# Designing a minibinder for a DUF3788 family protein

The target was a DUF3788 family protein from Bacteroidia.

Target sequence: MSKGFFTNKNSKPTDVEIIDIVGKTKDNLELLFRYLTDELRLKGELKFYGINYGWALRFNKSGKSVVSIYPHKDCLTVQIILNKSQTDFALSSGFDSKIVQTIKNTEPIHEGKWVYLTVDERTEISAIKKLVDIRIKIK

Starting binder: SDRYRRIRELFLELLRRVREARARGASEDEVRAILEQALMRADSGEDEPLSSPAEAAFYKRMVERVLARMEQ

Predicted structure:
């Protein structure tokens, strides 16, 4: 199953199509998007790397990936790269067991773990914001 | 140069991962996902040998060639 809903490289989704597909998760999407753009001053860009992933809204800072958001039916797949220091910090930060197990079960690729998290309308979005903060602030 | 040698080594490591995945019975979709992640990795800013746009583009072209052959 692809990480995101929009798997046609020739058919970039519109904002309306993204909101429609994420459905009940749209409020959490908006909260995360506002945090990234208004608080962190990052610019989102839609990118497509293949049919196993789909179109993602990618946010970079200083040439490095901060977070990628893959819209899906009634949810998001959120991808964050955590290096060793960031992983250790995250695991000592009191995240709920689902997030902790996802981080622990992710095999690193060279310099970091490519962590994929499912976010739905019930997800405490502050946890996602905290992971983004760790990605940006911890060296 | 040493820079392009390191990029070629990164690509050969990727091909080794693909070969190992195939040997353990990975599907074509799994192999494709490995290669697609390599494209994302090239744009992630995490790899020292891929620190410039030209170096990232060189690596991505090699990966895209492999992906194109899988579609044949």

Every structure and outcome here was predicted by computer, and none was measured in an experiment.

## The second helix and the loop after it

Once Glu30Gln and Arg41Tyr were in the binder, predicted affinity was higher, and this variant became the baseline. Position 41, on the second helix, gave up a hydrogen bond to target His110 but still lay against His110 and Trp114, where a flat ring plausibly fitted well. Position 30 made no steady contact either way, though its share of the gain was not separated out.

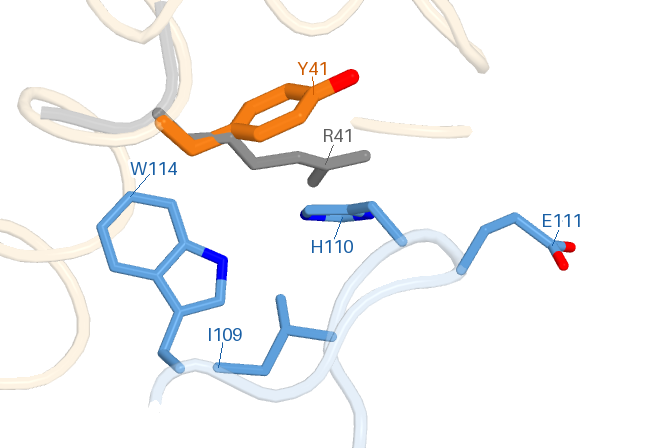
Arg41Tyr near target His110 and Trp114, with the old side chain gray, the new one orange and target residues blue. Each close-up shows one of several predicted models, with close polar atoms joined by dashes; a bond that most other predictions lack is treated as absent in the text.

Arg32Gln, Ser44Thr and Glu46Asp were likely very detrimental to binding, leaving no reliable model of the complex. Binder Arg32 had only grazed the target, but Ser44 had made a backbone hydrogen bond with target Ser65, and Glu46, in the following loop, a salt bridge with target Arg135. No single substitution could be blamed.

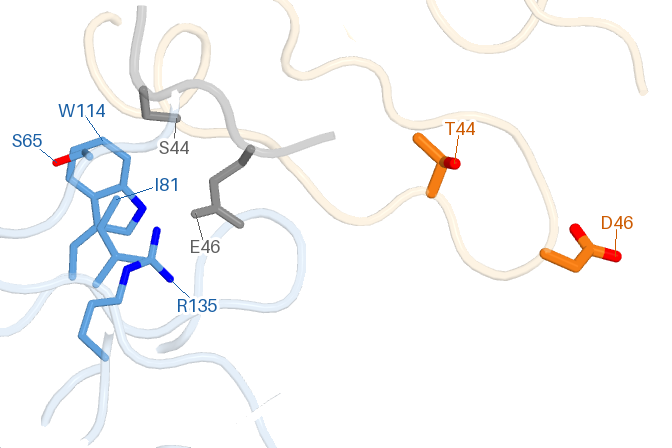
Glu46Asp and Ser44Thr overlaid on the earlier pose, near target Ser65, Ile81, Trp114 and Arg135.

Modeling suggested that Ala33Ile, Leu39Phe and Tyr59Pro greatly loosened binding, with no convincing placement. Binder Ala33 had rested on target Asn52, and Leu39 on target Tyr49, so larger side chains may have crowded both spots. Position 59 had no steady contact, but proline could have disrupted the binder's third helix.

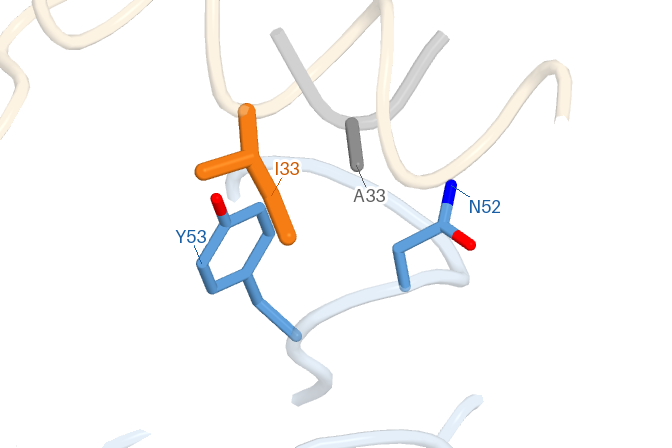
Ala33Ile overlaid on the earlier pose, beside target Asn52 and Tyr53.

The predictions placed Gly45Arg with Glu48Gln below the baseline. In the binder's loop, position 45 still brushed target Gly63 and Lys64, while position 48 lost a faint contact with target His110. These small shifts explained little, though the loop may have needed glycine's flexibility.

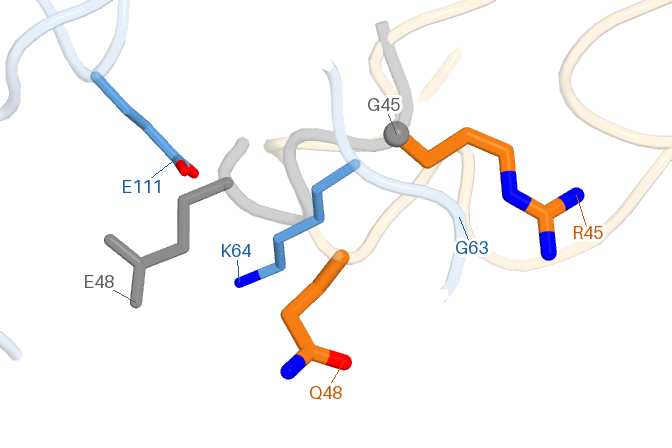
Gly45Arg and Glu48Gln near target Gly63, Lys64 and Glu111.

Next came Arg32Thr and Gly45His, which sharply lowered predicted affinity and left the binder's position uncertain. Both original residues had been peripheral, so lost contacts hardly accounted for this. Threonine's poor fit in helices, or the loss of the loop glycine again, may have mattered.

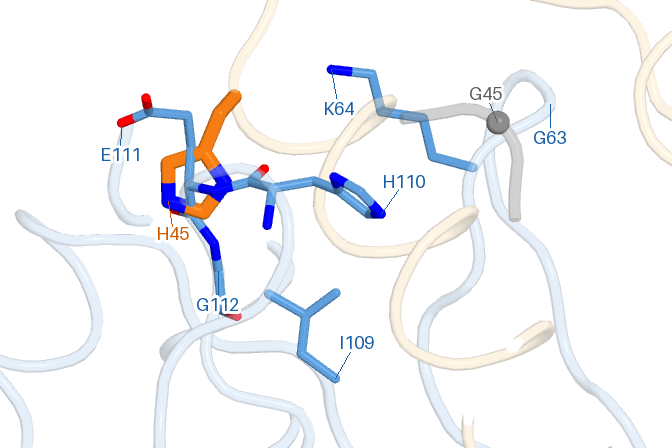
Gly45His overlaid on the earlier pose, near target Gly63, Lys64 and His110.

## Along the helix toward target Asn52

Arg17Leu, Gln37Trp and Pro49His appeared beneficial to predicted binding, and all three entered the baseline. Binder Gln37 had leaned on target Ile109, whereas the broad tryptophan ring covered both Ile109 and Trp114. Binder positions 17 and 49 lost their contacts with the target, making the added hydrophobic packing the likeliest explanation.

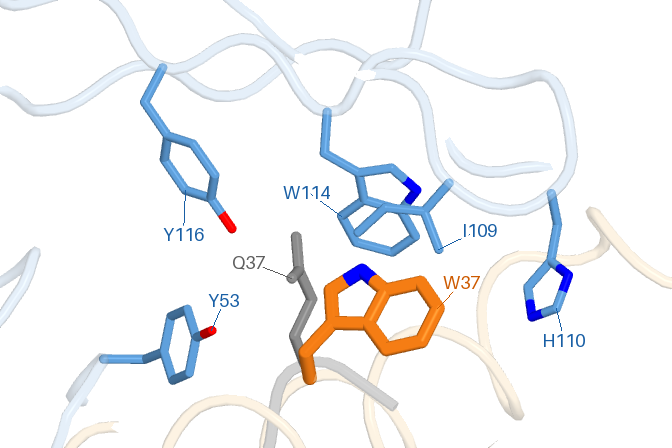
Gln37Trp among target Tyr53, Ile109, His110, Trp114 and Tyr116.

With Ala33Ser, Glu36Met and Asp43Glu in place, computed affinity was far lower and no dependable pose emerged. Binder Glu36 had hydrogen-bonded to the backbone of target Ile51 and Asn52, and to the Asn52 side chain, a network methionine could not reproduce. The changes at Ala33 and at Asp43, which had hydrogen-bonded to target Tyr49, may also have contributed.

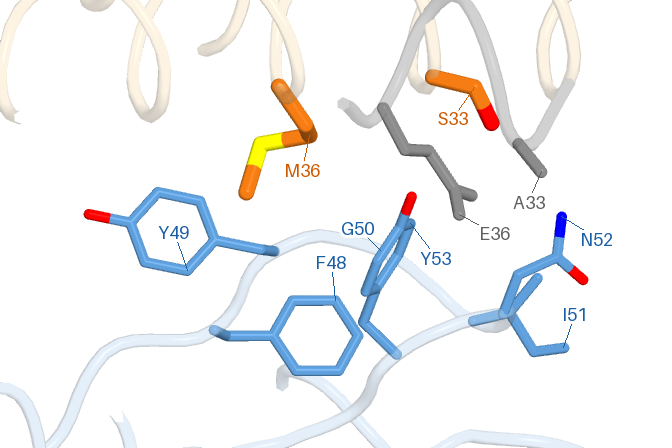
Glu36Met and Ala33Ser beside target Tyr49, Gly50, Ile51, Asn52 and Tyr53.

Leu17Arg and Asp29Asn were likely beneficial for binding, and both were carried forward. The restored arginine on the first helix only skimmed target Ile109 and His110. Binder Asn29 formed a hydrogen bond with target Asn52, which aspartate had merely brushed, perhaps because an amide can donate as well as accept.

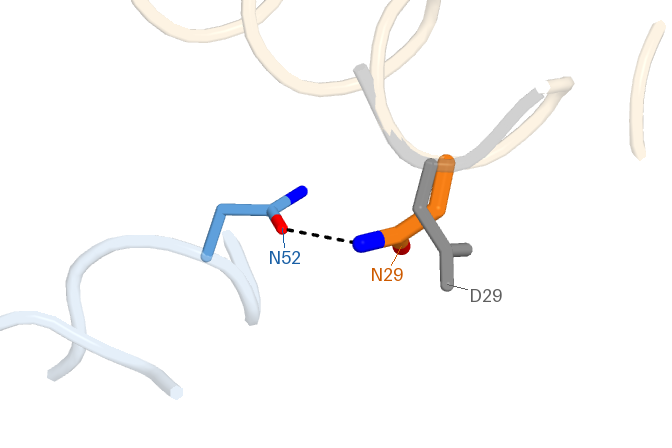
Asp29Asn beside target Asn52.

## Around target Trp114

The modeled complex suggested that Trp37Gln, Ser44Thr and Glu46Asp loosened binding. Binder Gln37 lost the packing against target Ile109. Thr44 kept its backbone bond and added packing, while the shorter Asp46 paired with target Lys64 and Arg135 but left Ile81. Since Thr44 and Asp46 allowed a pose here, Arg32Gln became a suspect in the earlier variant containing them, although the baseline had since changed.

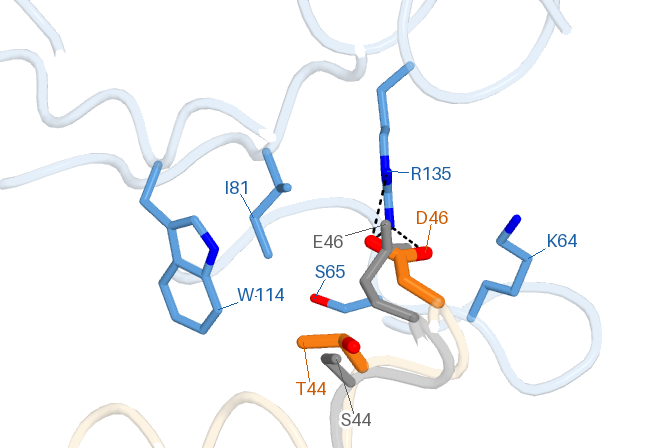
Ser44Thr and Glu46Asp near target Lys64, Ser65, Ile81, Trp114 and Arg135.

Computation put Glu36Met with Met40Glu far below the baseline, without a trustworthy pose. Besides removing the hydrogen bonds of binder Glu36, this pair put a charge where Met40 had nestled among target Tyr49, Tyr53 and Trp114. Burying a carboxylate among those rings was probably costly.

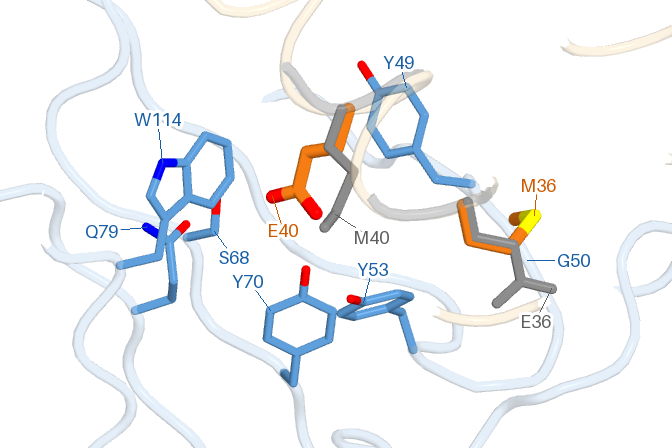
Glu36Met and Met40Glu overlaid on the earlier pose, near target Tyr49, Tyr53 and Trp114.

Trp37Gln and Ser44Thr, this time with binder Glu46 intact, lowered predicted affinity. Gln37 again missed target Ile109, and Thr44 again packed against target Ser65, Ile81 and Trp114. Elsewhere, binder Arg32 settled onto target Ile51 while Leu39 came off target Tyr49. The drop thus did not require Asp46, and the missing tryptophan was a plausible cause.

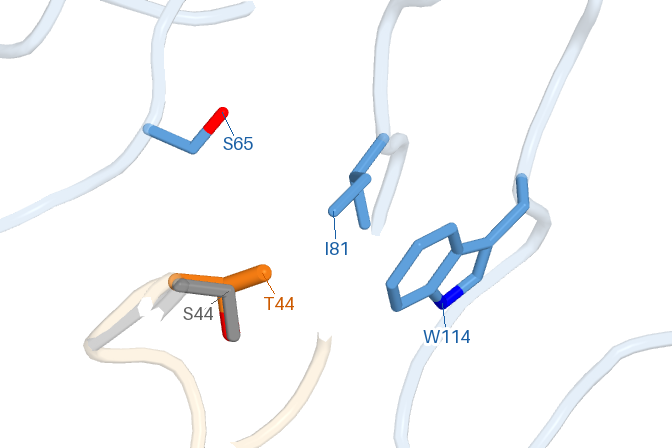
Ser44Thr beside target Ser65, Ile81 and Trp114.

## Facing target Arg58 and Arg135

Asp43Asn and Glu46Asp appeared highly detrimental to predicted binding, and the model found no firm placement. Binder Asp43 had hydrogen-bonded to target Tyr49 and formed a salt bridge with target Arg58, which neutral asparagine could not make. Asp46 had already permitted a pose on this baseline, pointing toward position 43.

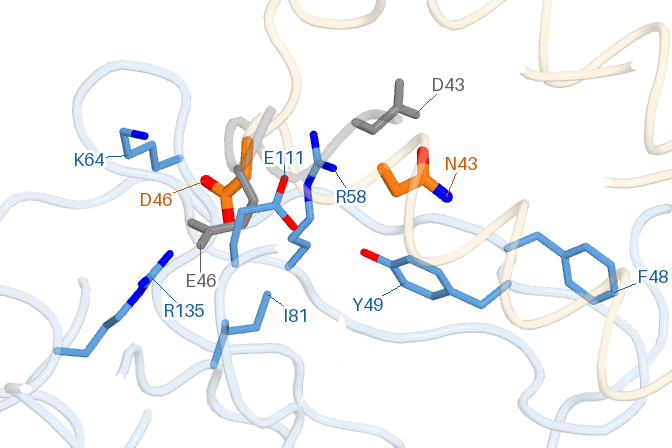
Glu46Asp and Asp43Asn overlaid on the earlier pose, near target Tyr49, Arg58 and Arg135.

Once Leu39Ala and Glu46Val were introduced, expected affinity was much lower. Binder Ala39 still touched target Tyr49, though with less hydrophobic surface to offer. Val46 lost the salt bridge to target Arg135 and scarcely reached Ile81, suggesting that this spot needed both charge and length.

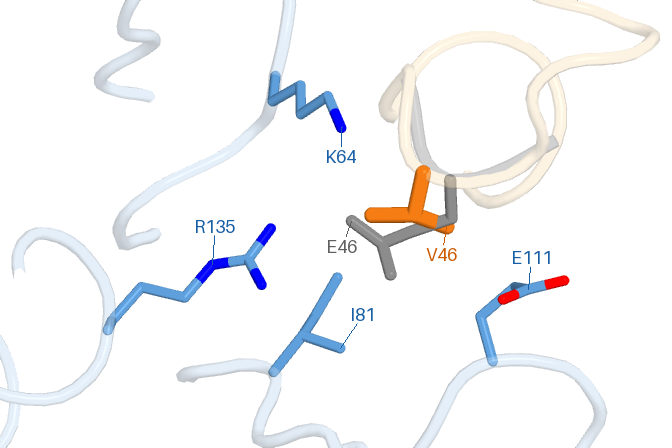
Glu46Val near target Lys64, Ile81, Glu111 and Arg135.

Arg32Lys and Glu46Arg were likely very harmful to binding. Binder Lys32 stayed at the fringe, and Asn29 lost its hydrogen bond to target Asn52. Arg46 still packed against target Ile81 but brought a positive charge close to Arg135, probably turning attraction into repulsion.

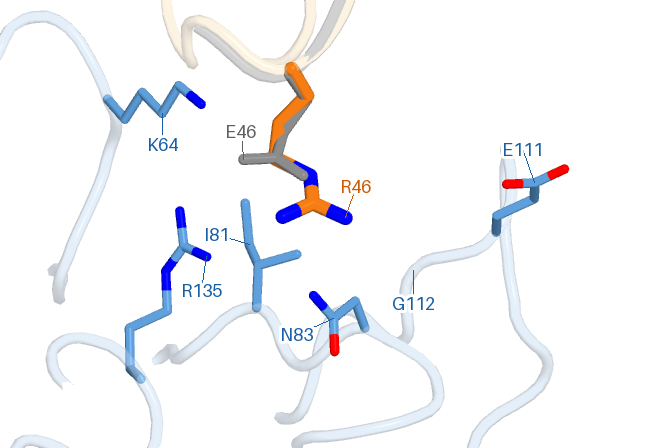
Glu46Arg near target Lys64, Ile81, Glu111 and Arg135.

## The aromatic patch and its edges

In the model, Trp37Phe and Tyr41Gln loosened binding. Binder Phe37 kept both of tryptophan's partners with a smaller ring, while Gln41 left target His110 and hydrogen-bonded to Glu111. Binder Glu46 also shifted from target Ile81 to Glu111, and binder Lys60 approached the like-charged target Lys47. The new hydrogen bond apparently did not offset these changes.

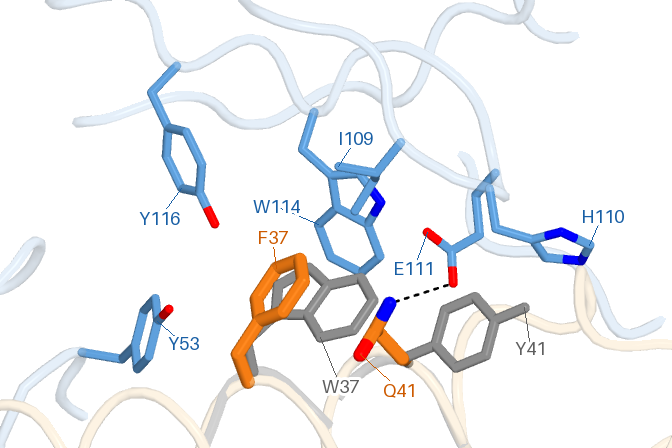
Trp37Phe and Tyr41Gln near target Ile109, His110, Glu111 and Trp114.

Trp37Gln, Glu46Asp and Asp47Ser were predicted to fall below the baseline. This time binder Gln37 touched both target Ile109 and Trp114, hinting that tryptophan's size mattered beyond simply reaching them. Asp46 again traded target Ile81 for Lys64. Target Glu111 gained a hydrogen bond from binder Tyr41 and a light touch from Ser47, but also a like-charged neighbor in binder Glu48.

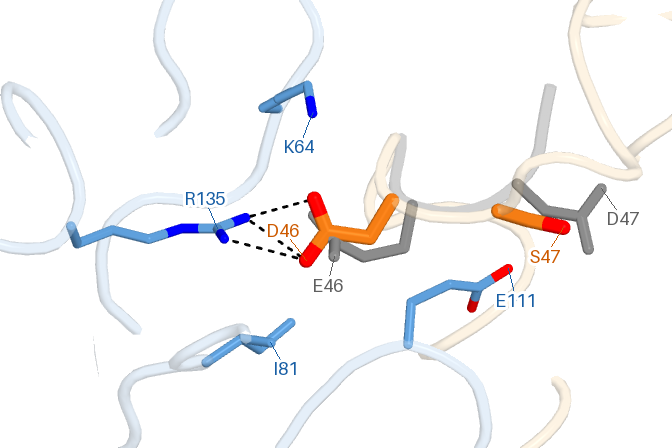
Glu46Asp and Asp47Ser near target Lys64, Ile81, Glu111 and Arg135.

Ala33Thr, Met40Phe and Asp43Tyr cut predicted affinity steeply and gave no credible pose. All three enlarged binder side chains at the interface. Phenylalanine may have been too rigid for methionine's place among the target's rings, and tyrosine could not keep the salt bridge to target Arg58.

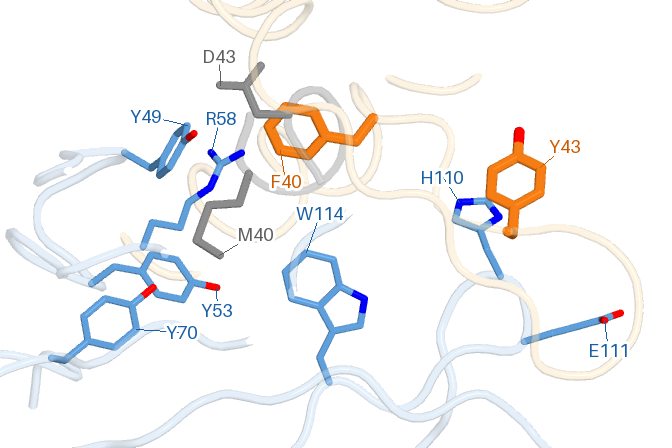
Met40Phe and Asp43Tyr overlaid on the earlier pose, near target Tyr49, Tyr53, Arg58 and Trp114.

## The whole interface

The best design carried Asp29Asn, Glu30Gln, Gln37Trp, Arg41Tyr and Pro49His. It was predicted to bind far better than the starting binder, with a confidently modeled interface.

Final binder: SDRYRRIRELFLELLRRVREARARGASENQVRAILEWALMYADSGEDEHLSSPAEAAFYKRMVERVLARMEQ

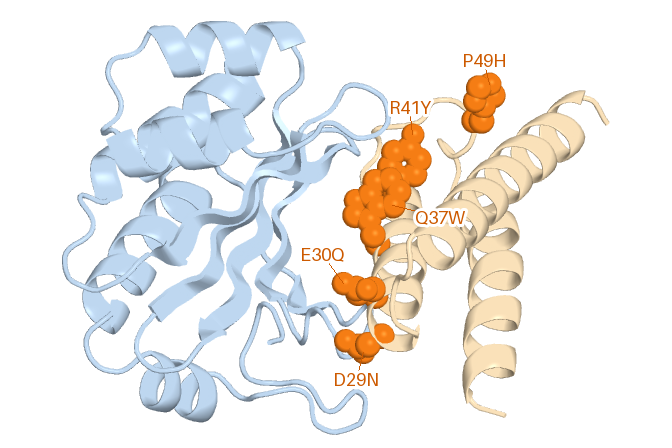
The final complex, with the target pale blue, the binder pale orange and side chains that differ from the start as orange spheres.

The predictions favored a helix with a hydrophobic center and three acidic anchors, though substitutions always came in groups, so individual roles remained inferences. In the center, binder Trp37 and Tyr41 covered target Ile109, His110 and Trp114, flexible Met40 sat among target Tyr49, Tyr53 and Trp114, and Leu39 rested on Tyr49. As anchors, binder Glu36 held the target's Ile51–Asn52 loop, Asp43 paired with target Arg58, and Glu46 reached target Ile81 and Arg135. An amide at binder position 29 and small residues at 33, 44 and 45 completed the preferred surface.

The predictions argued against neutralizing, reversing or resizing those acids, putting charge or a rigid ring at position 40, shrinking the aromatics at 37 and 41, and adding bulk at 33 or 45. They also favored leaving binder Arg32 alone, although its light contacts did not explain why.